# Editing a helical minibinder against acireductone dioxygenase

A tryptophan sits in a loop of acireductone dioxygenase from *Sclerotinia sclerotiorum*, offering its broad indole ring to a binder. Neighboring strands and helices complete the site, where our 80-residue minibinder lays its two helices.

Target sequence: MRAYWFDNKEGDQRELHDSGRDVDPEYLEKLGVLYYHFADEKDVDKLASDRSYKNRDVITVSPQKMGDVYEEKVKMFFNEHLHEDEEIRYIRDGAGFFDVRSEGDEWVRIRLEKDDLIILPAGIYHRFTTDDKNYIQAMRLFKEEPKWTPLNRGPEVDANPYRKEYLQTVPAIASQ

Starting binder: SKKKLKKLKKKLEKLKKEYKEVQKEAEKFNKYVFKLFKDGDIDQEEMGDYFLEFSDYVSELQKIQKEINELYEEIKKELQ

Backbone model:
């Protein structure tokens, strides 16, 4: 896993966009984001059980899987949103970028590849894309029934109760 | 102007209503698929395949949200 500040430069979303400023796992924990590396899926199952995760799905994002709609869908995944529930993302194969909003509303880019696992807290604004290899297979784990509808960023979602609670429990992000 | 501001707010309320209608349909589809999974009719990979179909709702919600955000910016400028 590598995390770094997003460079805010134009270009394809699947490029590295590496500012040259690294972000360590301790900073991600400040944002409420947890990271693990599990080569054995039994460890994923144990983590899921320990954290009371009840449901999961497996999504493959690639031109081979999605055909002609791949480019549309990978752009769709890159729209900034939050969820009202904590979610695990475990990478079974391939690689991708998970960007999260941080202090000063700045993007942190997190590159995940096979065996990487990330836990995103409820209320964190984030987005997803494949990298330039155009392939990822991800397991998504949910604490409750899967709520597939994301809450796209906007004034109503900024005022969402789960967003407000997130900002109170992660004081490093609370900007004025 | 007050007249322009009233028009913008009315358009915003129409878009919010449209968003809620699409969201309700998306939630119906999500619940339907989850029932198939709970009943053992589909597995976790097949559930992911249904999510790709579901994503058309996400695209529509994103389109409406973009229009809503643009209206909020227009309203903000009108209040200056």
């Amino acid at each position: 896993m590598r995390a770094y500040w997003f460079d805010n430069k134009e270009g394809d979303q699947r490029e590295l966009h590496d500012s040259g400023r690294d972000v360590d796992p301790e900073y991600l924990e400040k944002l409420g984001v947890l990271y693990y590396h599990f080569a054995d899926e039994k460890d994923v199952d144990k983590l899921a059980s320990d954290r009371s995760y009840k449901n999961r799905d497996v999504i493959t994002v690639s031109p081979q899987k999605m055909g002609d709609v791949y480019e549309e869908k990978v752009k769709m995944f890159f729209n900034e949103h939050l969820h009202e529930d904590e979610e695990i993302r475990y990478i079974r194969d391939g690689a991708g970028f998970f960007d999260v909003r941080s202090e000063g509303d700045e993007w942190v880019r997190i590159r995940l590849e096979k065996d990487d696992l990330i836990i995103l807290p409820a209320g964190i604004y984030h987005r997803f894309t494949t990298d330039d290899k155009n392939y990822i297979q991800a397991m998504r784990l949910f604490k409750e029934e899967p709520k597939w509808t994301p809450l796209n960023r906007g004034p109503e979602v900024d005022a969402n109760p789960y967003r407000k609670e997130y900002l109170q429990t992660v004081p490093a992000i609370a900007s004025q | 102007s007050k007249k322009k501001l009233k028009k913008l707010k009315k358009k915003l309320e129409k878009l919010k209503k449209e968003y809620k209608e699409v969201q309700k349909e998306a939630e119906k589809f999500n619940k339907y698929v989850f029932k198939l999974f709970k009943d053992g009719d589909i597995d976790q990979e097949e559930m992911g395949d249904y999510f790709l179909e579901f994503s058309d709702y996400v695209s529509e919600l994103q389109k409406i949200q973009k229009e809503i955000n643009e209206l909020y910016e227009e309203i903000k400028k009108e209040l200056q």

Every structure and outcome here is computed rather than measured. A script chooses the edits and applies them to the template, the best design so far, and they carry forward only where stated. Residues belong to the binder unless labelled as the target's.

## A26L/L52E/S55Q/D56Y

Would you expect this variant to improve, impair or maintain binding?

Result: It likely impairs binding, by a large margin.

On helix 2, L52 rests against target M66 and D56 forms a salt bridge with target K73. Their replacements only graze these partners. Losing both a hydrophobic contact and a charge pair probably outweighs the packing that L26 and Q55 add.

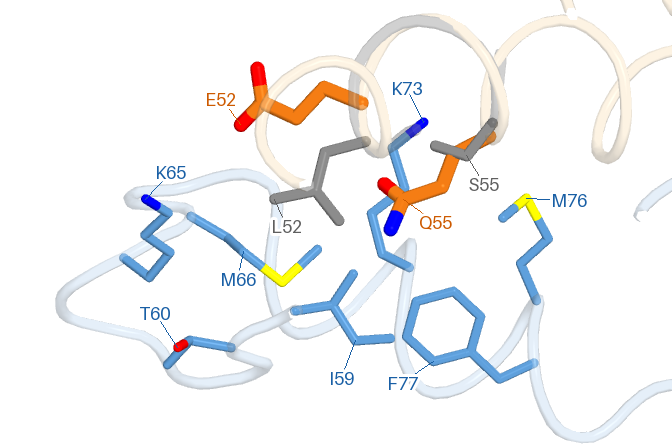
S55Q and L52E near target K65, M66, K73, M76 and F77, with old side chains gray, new ones orange and target residues blue. These views use one predicted model apiece and draw its polar contacts as dashes; only those that persist from model to model count as bonds in the text.

## F37L/Q44D/S55T

A quick check on these edits: gain, loss or wash?

Result: A predicted wash.

L37 settles against target R56 and F142. T55 keeps serine's hydrogen bond to target K73 and, with an extra methyl group, reaches target M76 and F77. However, D44 loses the backbone hydrogen bond to target V58, so gains and losses may cancel.

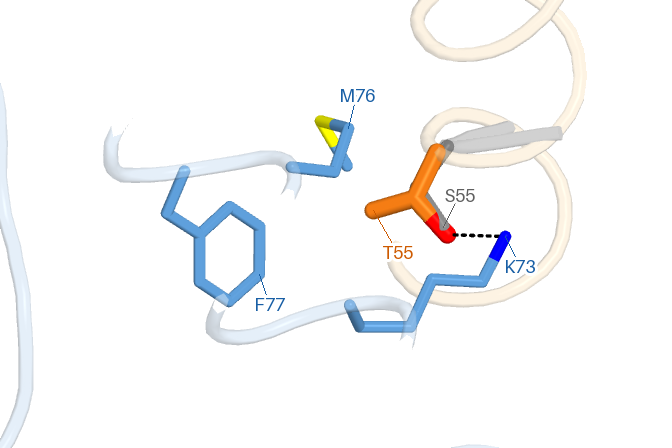
S55T beside target K73, M76 and F77.

## K16E/V33S/E45V/Q65S

Is this variant predicted to be the better binder?

Result: No, predicted worse.

K16E turns a salt bridge with target E156 into a meeting of negative charges. S33 loses target W148, V45 gives up a salt bridge with target R92, and the short S65 hardly reaches target N152. Any of these could contribute.

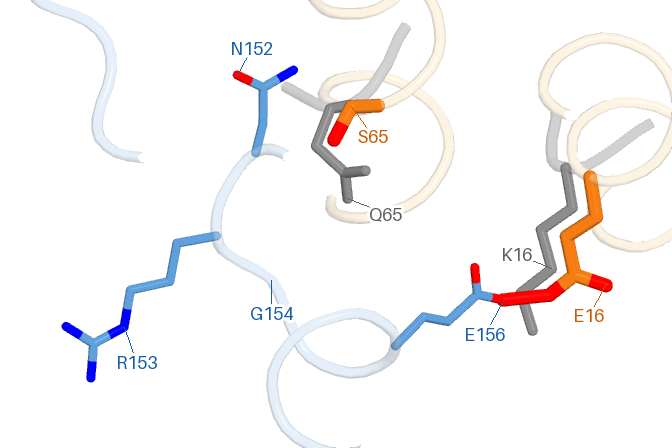
Q65S and K16E with target N152 and E156.

## F34Y/Q44N/Q62S/Q65K

Do these edits leave binding unchanged?

Result: No, predicted binding goes down.

The Y34 hydroxyl adds a hydrogen bond to target N55, and N44 keeps the backbone bond to target V58. The cost plausibly lies further along helix 2, where S62 lets go of target M76 and K65 loses target N152.

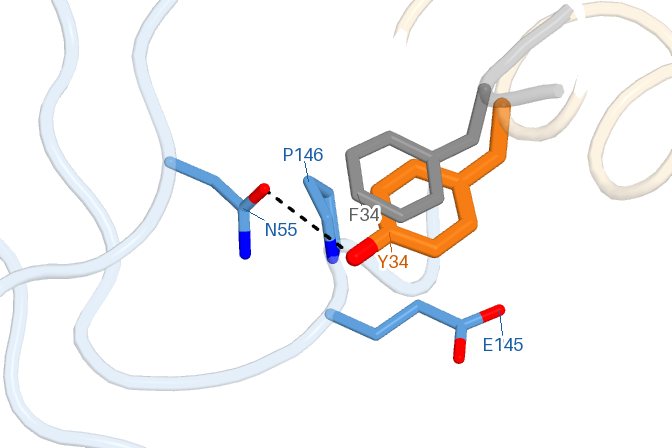
F34Y among target N55, E145 and P146.

## G48Q/F54H/Y72H

Before this variant goes on an order sheet, does it hurt binding?

Result: No, it is predicted to help slightly, and becomes the template.

Glycine has no side chain to offer, whereas Q48 hydrogen-bonds to the backbone of target T60 and leans on target K65. H54 retains the ring's contacts with target W148 and T149 and adds a hydrogen bond to the latter. H72 keeps tyrosine's partners. The new polar contacts may explain the gain.

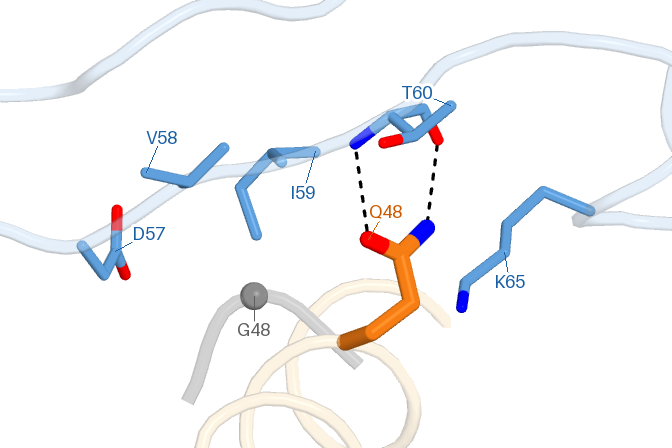
G48Q alongside target I59, T60 and K65.

## Y19M/F51Q/I68A

What is your estimate: is binding improved, impaired or maintained?

Result: Likely impaired.

F51 nestles among target I59, F77 and R140. Glutamine hydrogen-bonds to that arginine and meets target W148, but abandons the isoleucine and phenylalanine. A polar amide is probably a poor substitute in this greasy patch, though the other edits may share the blame.

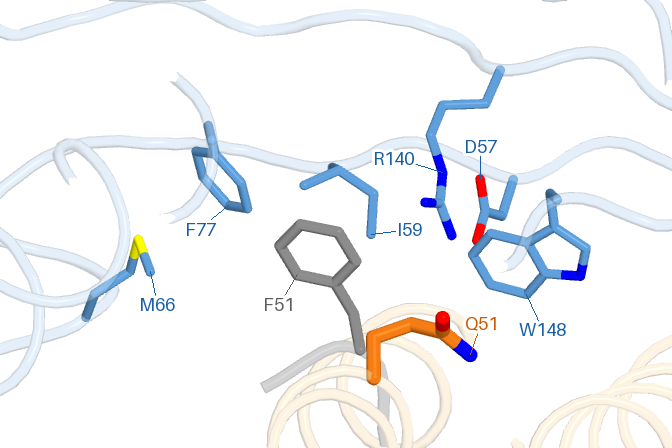
F51Q with target I59, F77, R140 and W148.

## M47H/H54I/S55L

Gain, loss or wash for this combination?

Result: A wash, by prediction.

H47 gains a hydrogen bond to target D57 but loses target W148. I54 and L55 cannot make the side-chain hydrogen bonds to target T149 and K73, although leucine's new contacts with target M76 and F77 may compensate.

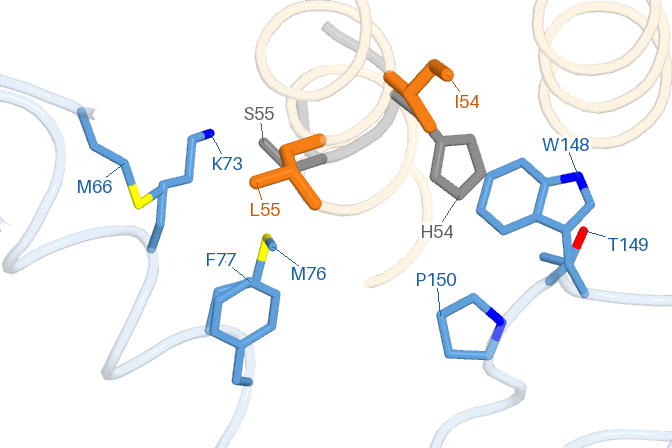
S55L and H54I near target K73, M76, F77, W148 and T149.

## K16R/N30Q/Q44D

Should this variant bind better than the template?

Result: No, predicted comparable.

R16 preserves the salt bridge with target E156. The longer Q30 bonds to the backbone of target P146 and W148 instead of to target T149, while D44 loses target V58. The contacts shift without an evident net benefit.

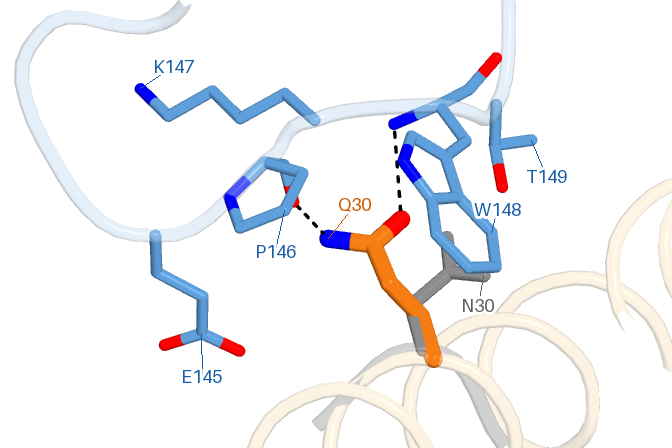
N30Q beside target P146, K147, W148 and T149.

## Q44D/H54Y/S55T/S59E

Does binding stay where it is with these edits?

Result: Yes, it is predicted to be about unchanged.

Y54 still hydrogen-bonds to target T149, and T55 adds packing. E59 forms a salt bridge with target K73 but also approaches the negative target E72. That repulsion, together with D44's lost bond, may offset the gains.

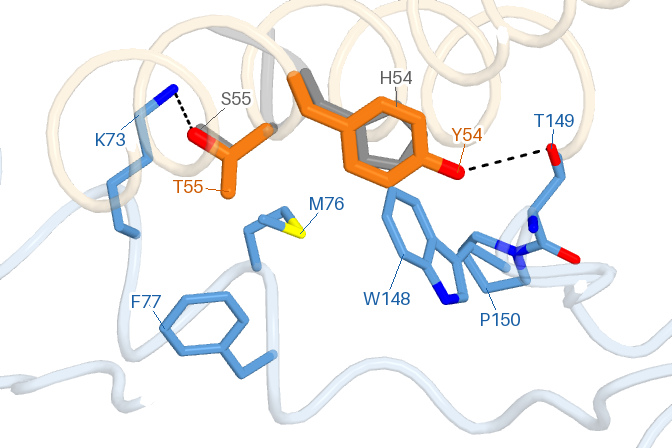
S55T and H54Y with target K73, M76, F77, W148 and T149.

## D49E/S55T/V58Q/S59M

If you ordered this variant, would binding suffer?

Result: No, a slight gain is predicted, and this is the new template.

T55 again reaches target M76 and F77. The long, uncharged M59 lies along target E72, K73 and M76, so fuller coverage of this helix is a plausible cause. Q58 keeps valine's partners, and position 49 has no lasting contact either way.

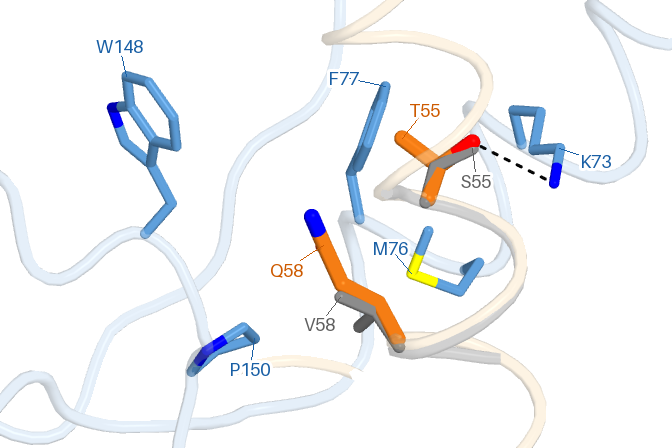
S55T and V58Q near target K73, M76, F77 and P150.

## A26L/E27S/Q44W/Q58F

Are these edits likely to improve, impair or maintain binding?

Result: They likely impair it.

L26 and F58 add contacts with the target's tryptophan loop, yet hydrogen bonds disappear between N30 and target T149 and between position 44 and target V58. The bulkier side chains may disturb the fit.

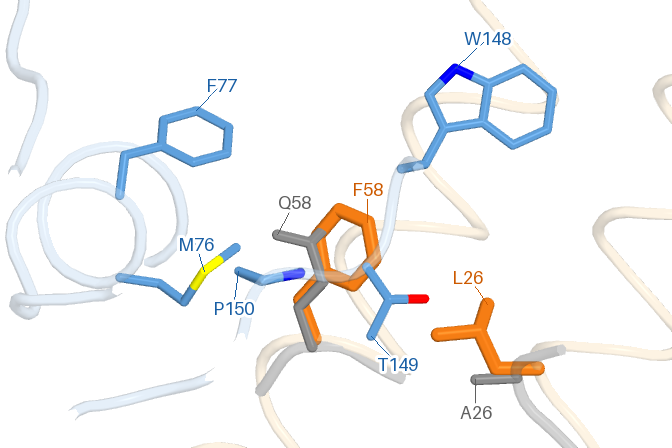
Q58F and A26L with target M76, W148, T149 and P150.

## Y19H/Q23Y/F37L/E67K

What is your quick call: gain, loss or wash?

Result: A predicted gain, making this variant the template.

On helix 1, Y23 lays its ring against target T149 and L151, where glutamine made scant contact. L37 keeps target N55 and adds target R56 and F142. H19 and K67 make little or no contact. F37L also appeared in a neutral variant, which hints at a role for Y23 without isolating it.

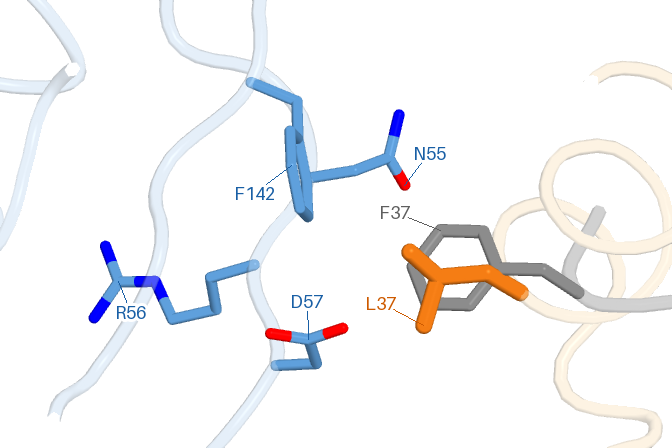
F37L among target N55, R56 and F142.

## Y23G/Q58S/Q65W

Do these edits make the better binder?

Result: No, predicted worse.

W65 gains contacts around target N152, and S58 keeps its partners. But G23 leaves target T149 and L151, while E27 and N30 lose their hydrogen bonds to that threonine. A looser hold on the loop may be responsible, and glycine also tends to destabilize helices.

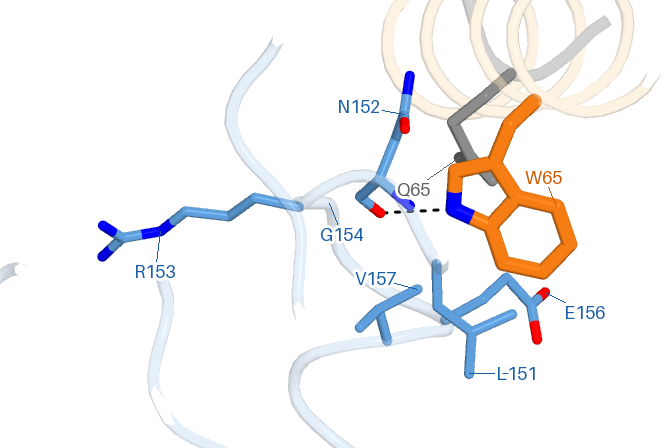
Q65W beside target N152, E156 and V157.

## K16R/N30M/L37Q/Q62I

Is binding unchanged in this variant?

Result: Yes, essentially unchanged in the prediction.

M30 and I62 forfeit hydrogen bonds but stay against target W148 and M76, respectively. Q37 trades packing for a bond to the backbone of target R56, and R16 keeps the salt bridge. The retained contacts appear to suffice.

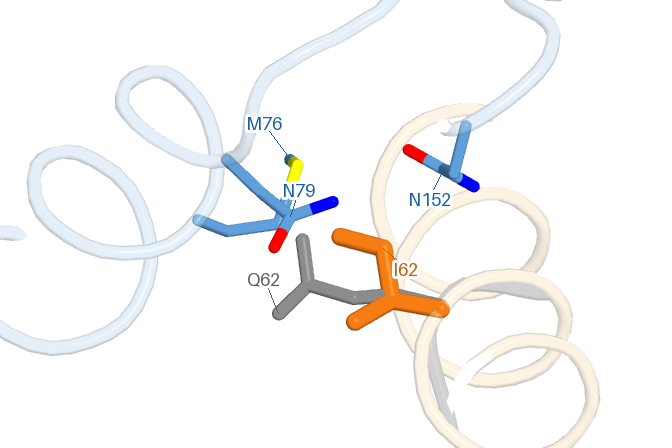
Q62I with target M76, N79 and N152.

## K16S/Y23F/N30G

Before ordering, should we expect these edits to hurt binding?

Result: No, they are predicted to be roughly neutral.

F23 covers target T149 and L151 as tyrosine does, suggesting that the hydroxyl is dispensable. G30 bonds to target W148 through its backbone. S16 loses the salt bridge with target E156, and the contacts do not explain why no cost shows.

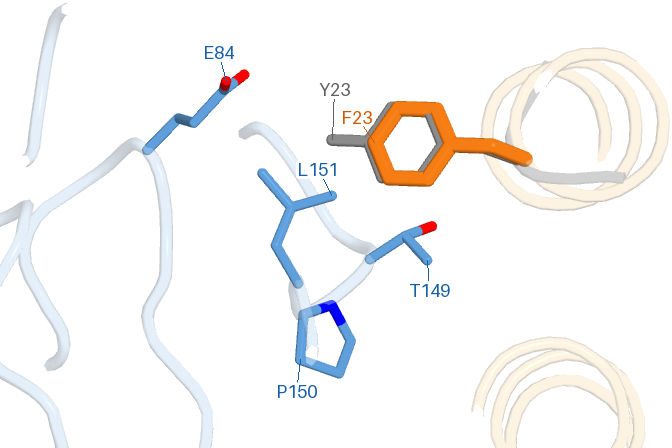
Y23F near target T149, P150 and L151.

## K16R/N30Q/Q48L/H72Y

Is this variant expected to outperform the template?

Result: No, predicted comparable.

Q30 hydrogen-bonds along the backbone of target P146, W148 and T149, while nonpolar L48 gives up the bond to target T60, perhaps an even trade. R16 and Y72 preserve the contacts with target E156.

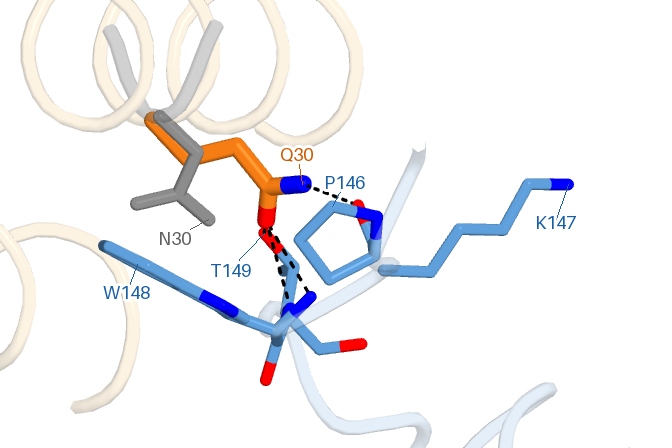
N30Q alongside target P146, K147, W148 and T149.

## The resulting design

The best design comes from the Y19H/Q23Y/F37L/E67K variant, which also carries G48Q/F54H/Y72H and D49E/S55T/V58Q/S59M. It is predicted to bind far better than the start, with a confidently modelled interface.

Final sequence: SKKKLKKLKKKLEKLKKEHKEVYKEAEKFNKYVFKLLKDGDIDQEEMQEYFLEHTDYQMELQKIQKKINELHEEIKKELQ

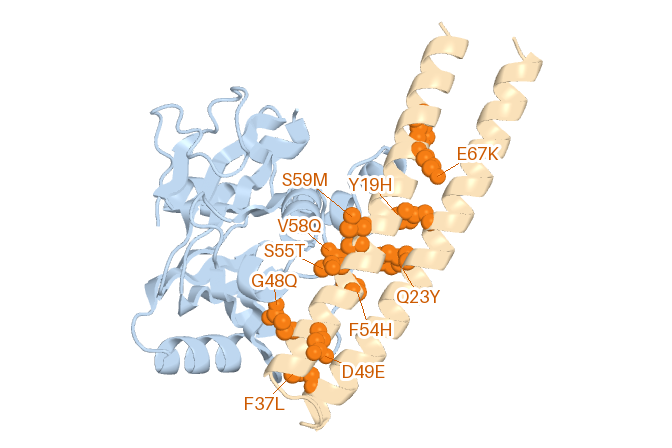
The final complex, with the target pale blue, the binder pale orange and side chains that differ from the start as orange spheres.

## What this target wants

Because the edits come in groups, single-position preferences are inferences. On helix 1, the predictions favor an aromatic ring at 23 against target T149 and L151, with hydrophobic V33, F34 and L37 covering the patch around target W148 and F142. Position 30 is permissive.

On helix 2, they favor hydrophobic F51 and L52 against target I59, F77 and M66, acidic D56 beside target K73, and T55 and M59 against target M76. Polar side chains complete the interface: Q48 at target T60, H54 at target T149, Q65 at target N152, and histidine or tyrosine at 72 beside target E156.

The predictions argue against polar replacements at 51 and 52, a negative charge at 16, and very small residues at 23 or 62. Every variant replacing Q65 also fares worse, and extra bulk alone is no guarantee of better predicted binding.